How a Small Helical Binder Meets DNA Polymerase III PolC-type

The target is DNA polymerase III PolC-type from Propionibacteriaceae, a bacterial DNA-copying enzyme, and the sequence used here may be just one domain of it. The surface the binder covers has three characters. D8, E10 and D95 make it acidic at one side, R14 and R16 make it basic at another, and P52, M53, I57 and F94 offer hydrophobic ground, with S56 and H51 close by.

Target sequence: MTTFTAIDFETANRERASACSIAAVTMDEEGRVIEEKAHLLHPPAGKDSFHPMNISIHGILPVEVADAPGWEDVVDEYLEMIGDGPVVAHNMAFDFSVWNALAATLGTPTLDGPRLCTYRTAQRLLGWQRGTMKLDQVFRHYFPGETFSHHRADADALACARILVAEIADAGVTLDWLVDAMALPARKAAVR

The binder is a 63-residue chain of three helices. Helices 1 and 2 lie largely over the hydrophobic residues, while helix 3 runs past the arginines and ends near the acids.

Starting binder sequence: MTAAERLEAYLAAQYARGLIRNKEDAERIFVREFRRLARETRDPDELAELYEMYEMYRQRFER

Structure prediction before any mutation:
Amino acid sequence: MTTFTAIDFETANRERASACSIAAVTMDEEGRVIEEKAHLLHPPAGKDSFHPMNISIHGILPVEVADAPGWEDVVDEYLEMIGDGPVVAHNMAFDFSVWNALAATLGTPTLDGPRLCTYRTAQRLLGWQRGTMKLDQVFRHYFPGETFSHHRADADALACARILVAEIADAGVTLDWLVDAMALPARKAAVR
Amino acid sequence: MTAAERLEAYLAAQYARGLIRNKEDAERIFVREFRRLARETRDPDELAELYEMYEMYRQRFER
């Protein structure tokens, strides 16, 4: 359990399945990048309109994804990259919902392994307050004086990965401990 | 139009006027108009759709 994979989705509109970008970074507990992967995505048929609010957030225009692959064309690459390791996102509830909506829409595999959230870790383990835990805020805390191209999926996935390593160090724990204590689904998922 | 559809149209109009230039503008204008529509919407199905839209974007804004 020495690596984790941070992911970042961007969406074209309010539909959870309207993914127009995916990036992933596999990183070890020392902060070494093992692998990086990113794709622009053509969203599924019927979910491929772009709302201006989403464009204002991520800057991806419809023309940029017109000839991009669909999630169904690349998902196996991301599953191979993840392997059996934990998956991480900043506010994982969002990215997990996108993955599941894509799976429901396209018949692609669900994300079934342990999931961590850098937002939830900041909040529940490190005691940060609501309104202070956006990706760029947490990044500036741990890496003052650095910048990143916020709202690009590749830059955001890398920032999320680096933040997880910093959070683990800040809390004085290991990745294995964090997975056991905080990953979803809970390890004590017995009878329900 | 449902309340969620009205919210979408409102946001597109603000964007066209140049009033939504970044994530911070988007979040501020979205939350303000969502709150207004939530107060005046009485139909339970419309309200549920509006709250689902709110949750999707709230999760995104917290990133």

Everything below is computed: a structure prediction model, not a laboratory assay, supplies both the poses and the verdicts. Each candidate is compared with the parent sequence, meaning the best design so far, and replaces it only if predicted to be better.

1. Q: E49, in helix 3 of the binder, forms a salt bridge with the target's R14. What happens with E to Y at position 49?
A: The candidate is a far poorer predicted binder, and the starting design stays the parent sequence. The model finds no reliable placement for Y49, so there are no new contacts to read. A likely reason is that tyrosine has no negative charge to offer R14.

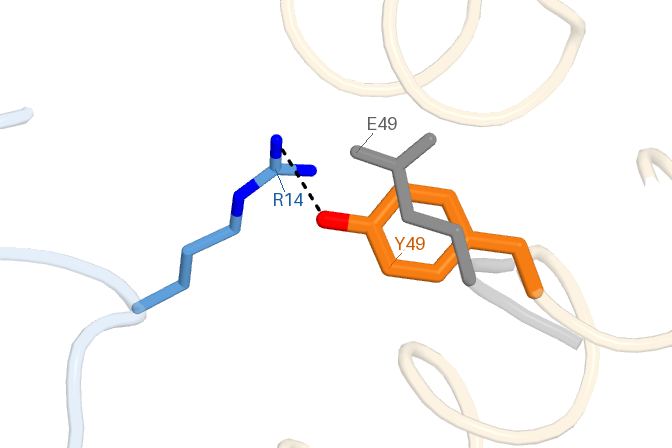
E49Y in close-up, with the old side chain in gray, the new one in orange and the target's R14 in blue. The close-ups each come from a single predicted structure, whose polar contacts are dashed; the discussion ignores those that don't recur across predictions.

2. Q: I20 sits in the loop between helices 1 and 2 and only grazes the target's S56. How does I to M at position 20 fare?
A: Predicted binding is weaker, and the parent sequence is unchanged. M20 itself gains ground, packing against the target's M53 and S56 and making a hydrogen bond to S56 through its own backbone. Elsewhere, though, E8 loses its backbone hydrogen bond to H51 and A12 its contact with P52. Those losses in helix 1 may outweigh the local gain.

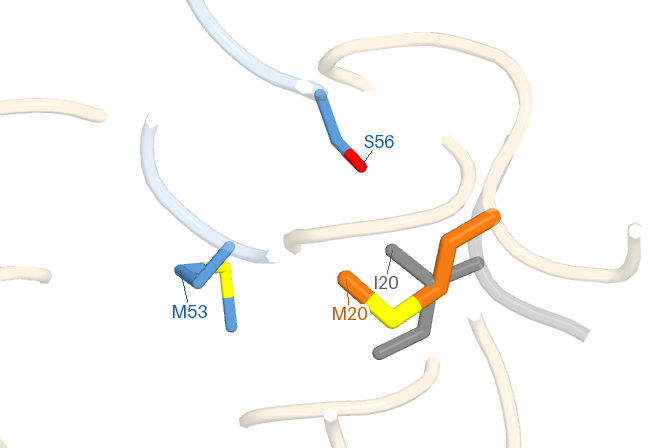
I20M in close-up, with the target's M53 and S56.

3. Q: R60, in helix 3, pairs with the target's E10, packs on I57 and F94, and hydrogen-bonds to H151. What does R to D at position 60 do?
A: The candidate comes out level with its parent in the prediction, so it is not carried forward. D60 keeps F94 but now places a negative charge near E10, which should be unwelcome. Meanwhile the binder's R63 picks up a salt bridge with E10, which may be what offsets the loss.

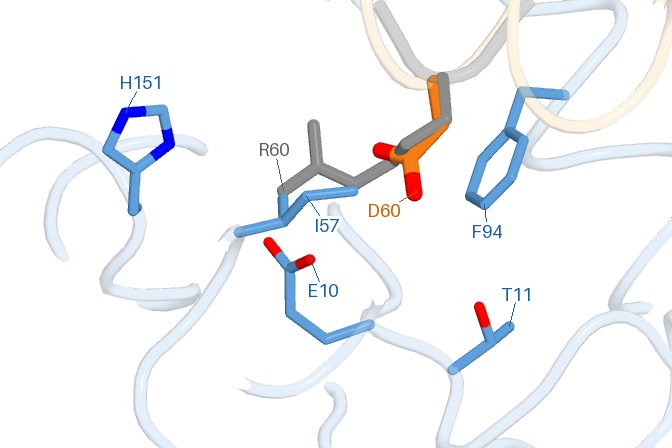
R60D in close-up, with the target's E10, T11, I57, F94 and H151.

4. Q: F61, near the end of helix 3, packs on the target's I57. Can F to Y at position 61, which adds one hydroxyl group, take its place?
A: This replacement is computed to be strongly unfavorable, and the parent sequence stands. The model gives no dependable position for Y61, so the contacts cannot explain the drop. One possibility is that a polar hydroxyl suits this hydrophobic spot poorly.

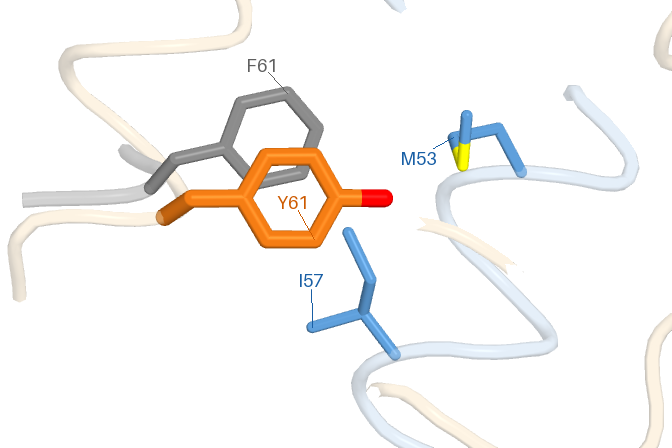
F61Y in close-up, with the target's M53 and I57.

5. Q: E5, in helix 1, has no steady contact with the target. What does E to D at position 5 bring, with the same charge on a shorter side chain?
A: The candidate outperforms its parent in silico and becomes the new parent sequence. D5 forms a salt bridge with the target's R14. Nearby, A4 gains a backbone hydrogen bond to R14, E52 pairs with R16, and M56 reaches F94, while F61 loses I57. The extra pairing of opposite charges around the two arginines probably helps.

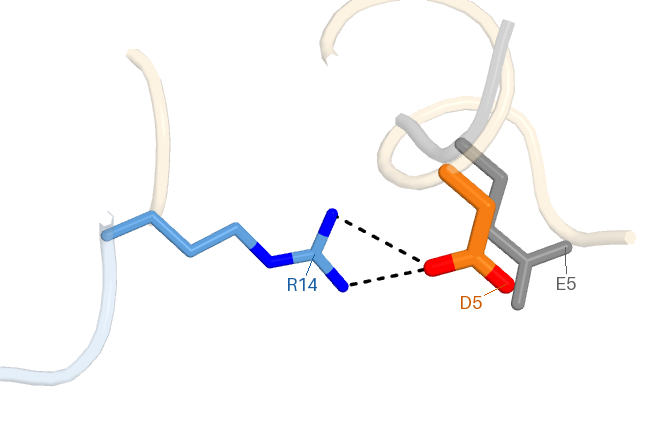
E5D in close-up, with the target's R14.

6. Q: In the new parent sequence, F61 packs on the target's M53. How does F to N at position 61 compare?
A: It falls far behind in the prediction and is dropped. Again the model offers no trustworthy pose for the new side chain. Asparagine is smaller than phenylalanine and polar, so it likely gives the hydrophobic M53 little to pack against.

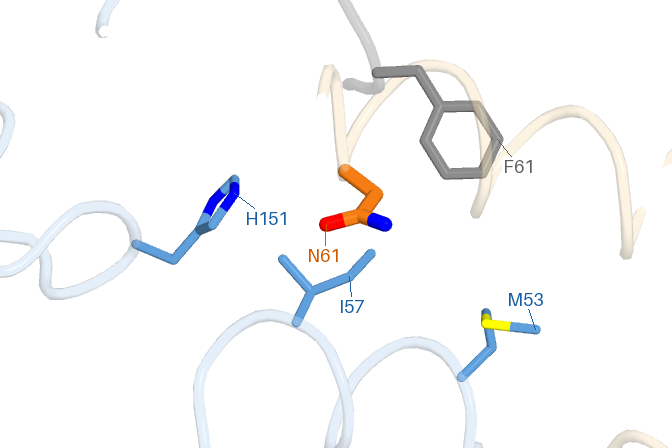
F61N in close-up, with the target's M53, I57 and H151.

7. Q: Y15, in helix 1, packs on the target's P52, M53 and S56 and hydrogen-bonds to S56. Does Y to M at position 15 serve as well?
A: The candidate underperforms in silico, and the parent sequence is kept. M15 still packs on all three residues, but the hydrogen bond to S56 is gone. Methionine has no hydroxyl group with which to replace it, and that is the plainest explanation.

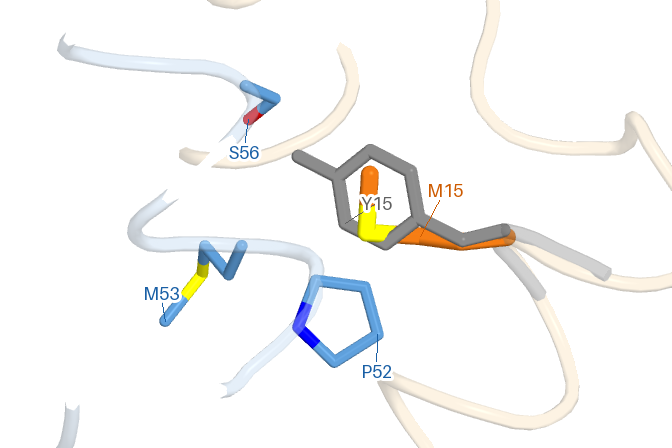
Y15M in close-up, with the target's P52, M53 and S56.

8. Q: The same tyrosine, with the same contacts to P52, M53 and S56, now faces a charged replacement. What does Y to E at position 15 do?
A: Predicted binding is much weaker, so Y15 remains. E15 holds on to P52 alone, losing both the packing on M53 and S56 and the hydrogen bond. A charged side chain is probably a poor partner for the hydrophobic part of this patch.

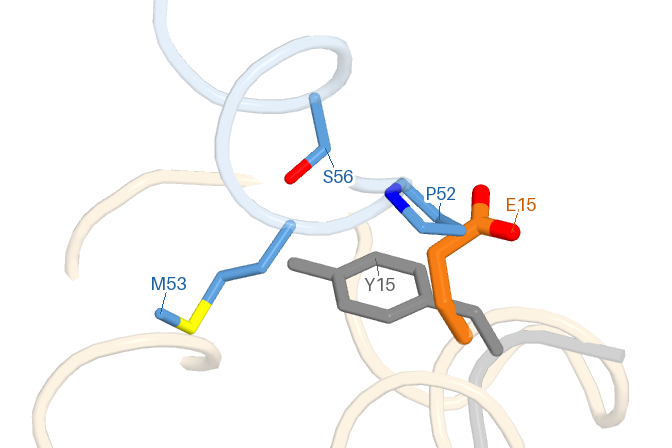
Y15E in close-up, with the target's P52, M53 and S56.

9. Q: K23, at the start of helix 2, packs on the target's H151. What changes with K to R at position 23?
A: Almost nothing: the two are computed to be about equal, and the parent sequence keeps its lysine. R23 still packs on H151 and adds a hydrogen bond to it. Both side chains carry a positive charge, which may be why they are interchangeable here.

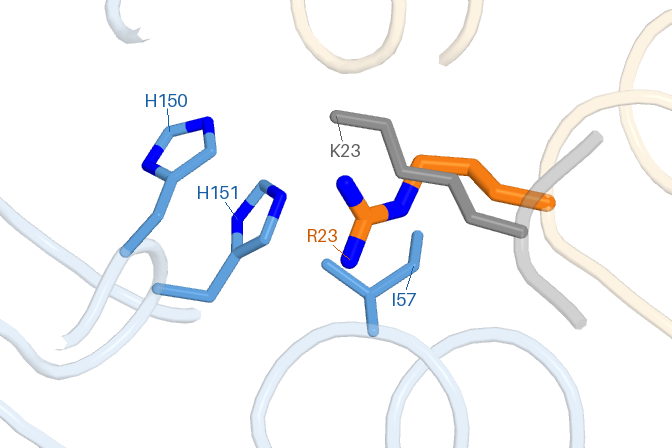
K23R in close-up, with the target's I57, H150 and H151.

10. Q: Two helix 3 residues change together. E52 forms a salt bridge with the target's R16, and M56 packs on T11, R14, R16 and F94. What follows from E to Q at position 52 with M to Q at position 56?
A: The double candidate is a far poorer predicted binder and goes no further. Neither glutamine is placed with confidence. The pair gives up a negative charge facing R16 and a hydrophobic side chain, and either loss could matter. Without the single replacements, the blame cannot be divided.

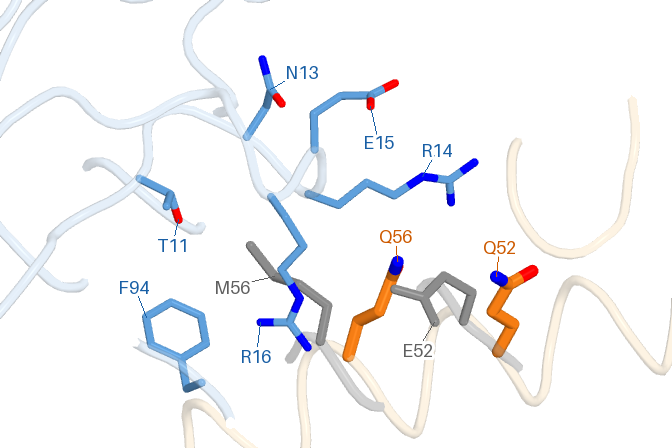
M56Q and E52Q in close-up, with the target's T11, N13, R14, E15, R16 and F94.

11. Q: Here two loop positions change at once. I20 has no steady contact, while R63, the binder's last residue, pairs with the target's D8 and D95, hydrogen-bonds to the backbone of F9 and packs on F94. What do I to M at position 20 and R to K at position 63 do together?
A: The pair is computed to be favorable, and both replacements enter the parent sequence. M20 packs on M53 and S56, with a backbone hydrogen bond to S56. K63 keeps both salt bridges and F94, and its hydrogen bond moves to the backbone of H90. F61 also regains I57, while Y15 stops packing on S56. Added contact at 20 with the charge kept at 63 fits the gain, but the credit belongs to the pair.

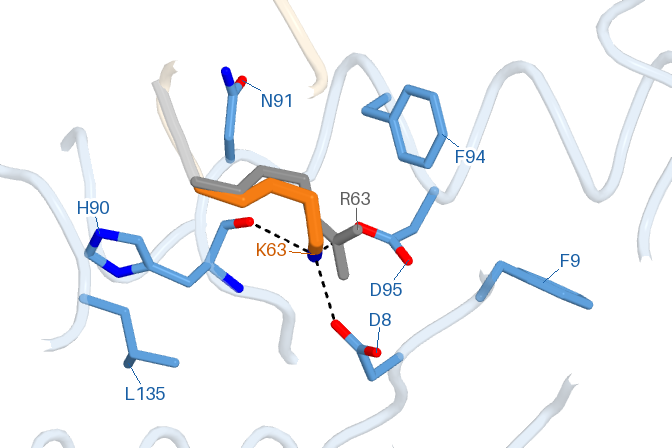
R63K in close-up, with the target's D8, F9, H90, N91, F94, D95 and L135.

12. Q: Y57, in helix 3, packs on the target's R14, M53 and N54, and hydrogen-bonds to N54 and to the backbone of R14. Would Y to D at position 57, putting a negative charge beside R14, do better?
A: The candidate lands far behind in the prediction, and Y57 stays. D57 does form a salt bridge with R14 and still packs on R14 and M53, but the contacts with N54 disappear, and D5 loses its own salt bridge with R14. The new charge pair seems not to make up for the lost aromatic side chain and its hydrogen bonds.

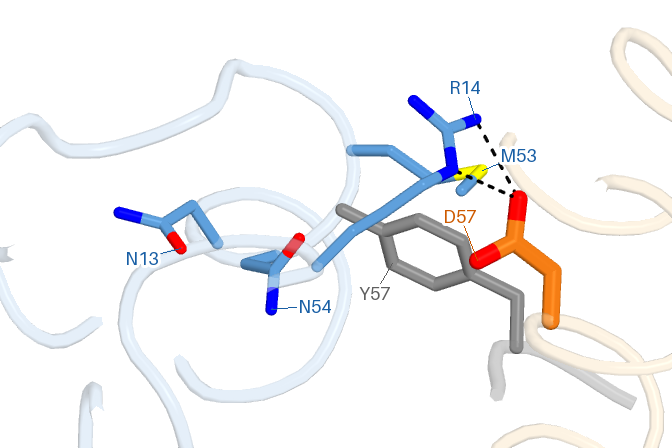
Y57D in close-up, with the target's N13, R14, M53 and N54.

13. Q: K63 now pairs with the target's D8 and D95, hydrogen-bonds to the backbone of H90 and packs on F94. What does K to D at position 63 do?
A: It is computed to be strongly unfavorable, and the lysine is retained. D63 sits close to D8 and D95 with the same charge as theirs, and Q59 loses its backbone hydrogen bond to N91. Repulsion between like charges is the likely reason.

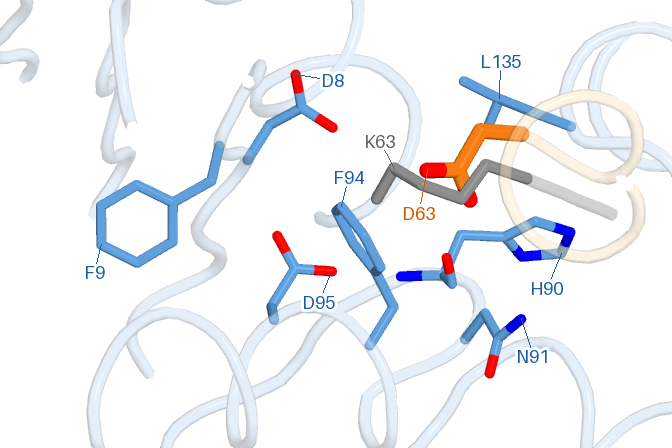
K63D in close-up, with the target's D8, F9, H90, N91, F94, D95 and L135.

14. Q: The same lysine, with its salt bridges to D8 and D95, can also give way to a neutral residue. How does K to T at position 63 perform?
A: Predicted binding is again much weaker, and the parent sequence holds. T63 packs on the target's N91 and Y119 and makes a backbone-to-backbone hydrogen bond with L135, yet both salt bridges vanish. New contacts apparently do not repay the missing positive charge.

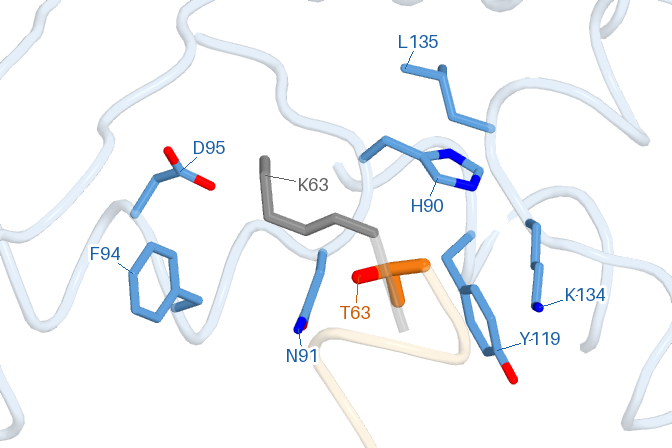
K63T in close-up, with the target's H90, N91, F94, D95, Y119, K134 and L135.

15. Q: A26, in helix 2, is a small residue packed on the target's M53. What does the much larger side chain of A to Y at position 26 do?
A: The candidate is a poorer predicted binder, so alanine stays. Y26 packs on M53 and S56, but M20 loses S56, F30 loses M53 and F61 loses I57. The added bulk probably disturbs neighbors that were already using this hydrophobic patch.

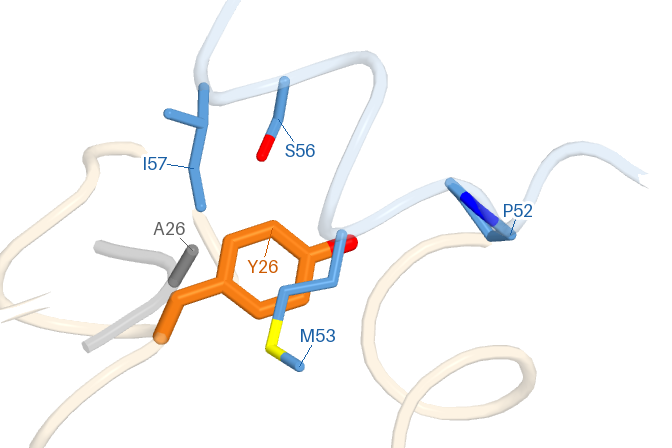
A26Y in close-up, with the target's P52, M53, S56 and I57.

16. Q: E8, in helix 1, forms a salt bridge with the target's R14, packs on R14 and H51, and makes a backbone hydrogen bond to H51. What happens when E to M at position 8 removes the charge?
A: The candidate comes out ahead in the prediction and becomes the parent sequence. M8 still packs on R14 and H51, keeps the backbone hydrogen bond, and adds packing on M53. The salt bridge is lost, but D5 and E49 still pair with R14, so hydrophobic contact with M53 may be worth more here than another negative charge.

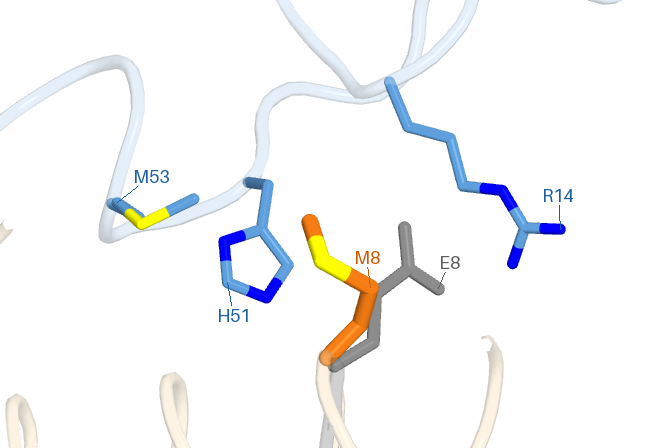
E8M in close-up, with the target's R14, H51 and M53.

That candidate is the overall best. It differs from the starting design by D5, M8, M20 and K63, and is computed to be a far better binder than the start. Whether it binds in reality is unknown.

Final binder sequence: MTAADRLMAYLAAQYARGLMRNKEDAERIFVREFRRLARETRDPDELAELYEMYEMYRQRFEK

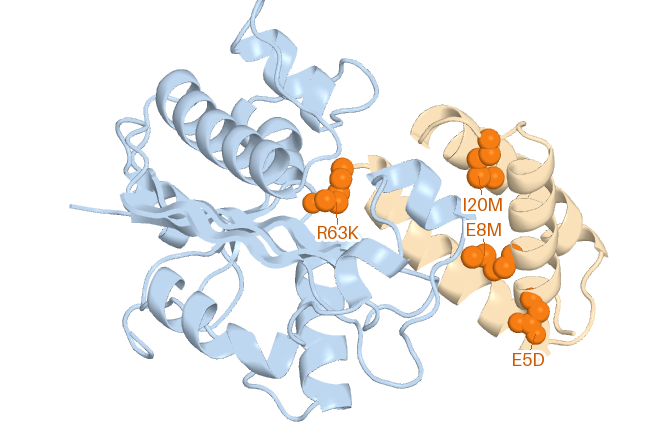
The whole final complex, with the target in pale blue, the binder in pale orange, and the side chains that differ from the start as orange spheres.

What this target wants from a binder

The predictions favor matching each region of the surface with its own chemistry. Beside D8 and D95, position 63 needs a positive charge: arginine and lysine both serve, while aspartate and threonine fail badly. Position 60 is more forgiving, since aspartate there costs nothing overall.

Around R14 and R16, acids at positions 5 and 49 are favored, though not every position nearby wants one. Methionine does better than glutamate at 8, and tyrosine far better than aspartate at 57. E52 and M56 are best kept together, because only their joint loss was tried.

Over P52, M53, S56 and I57, the predictions favor tyrosine at 15, phenylalanine at 61 and small alanine at 26. Methionine at 20 looks useful only in company: it fell behind alone in the starting design, yet was part of a pair that gained later. At 23, lysine and arginine are equivalent.

The things to avoid are negative charge near the target's acids, polar replacements at 61, charge at 15, and extra bulk at 26. A new contact is not enough by itself, as several candidates gained one and still fell behind when established contacts were lost.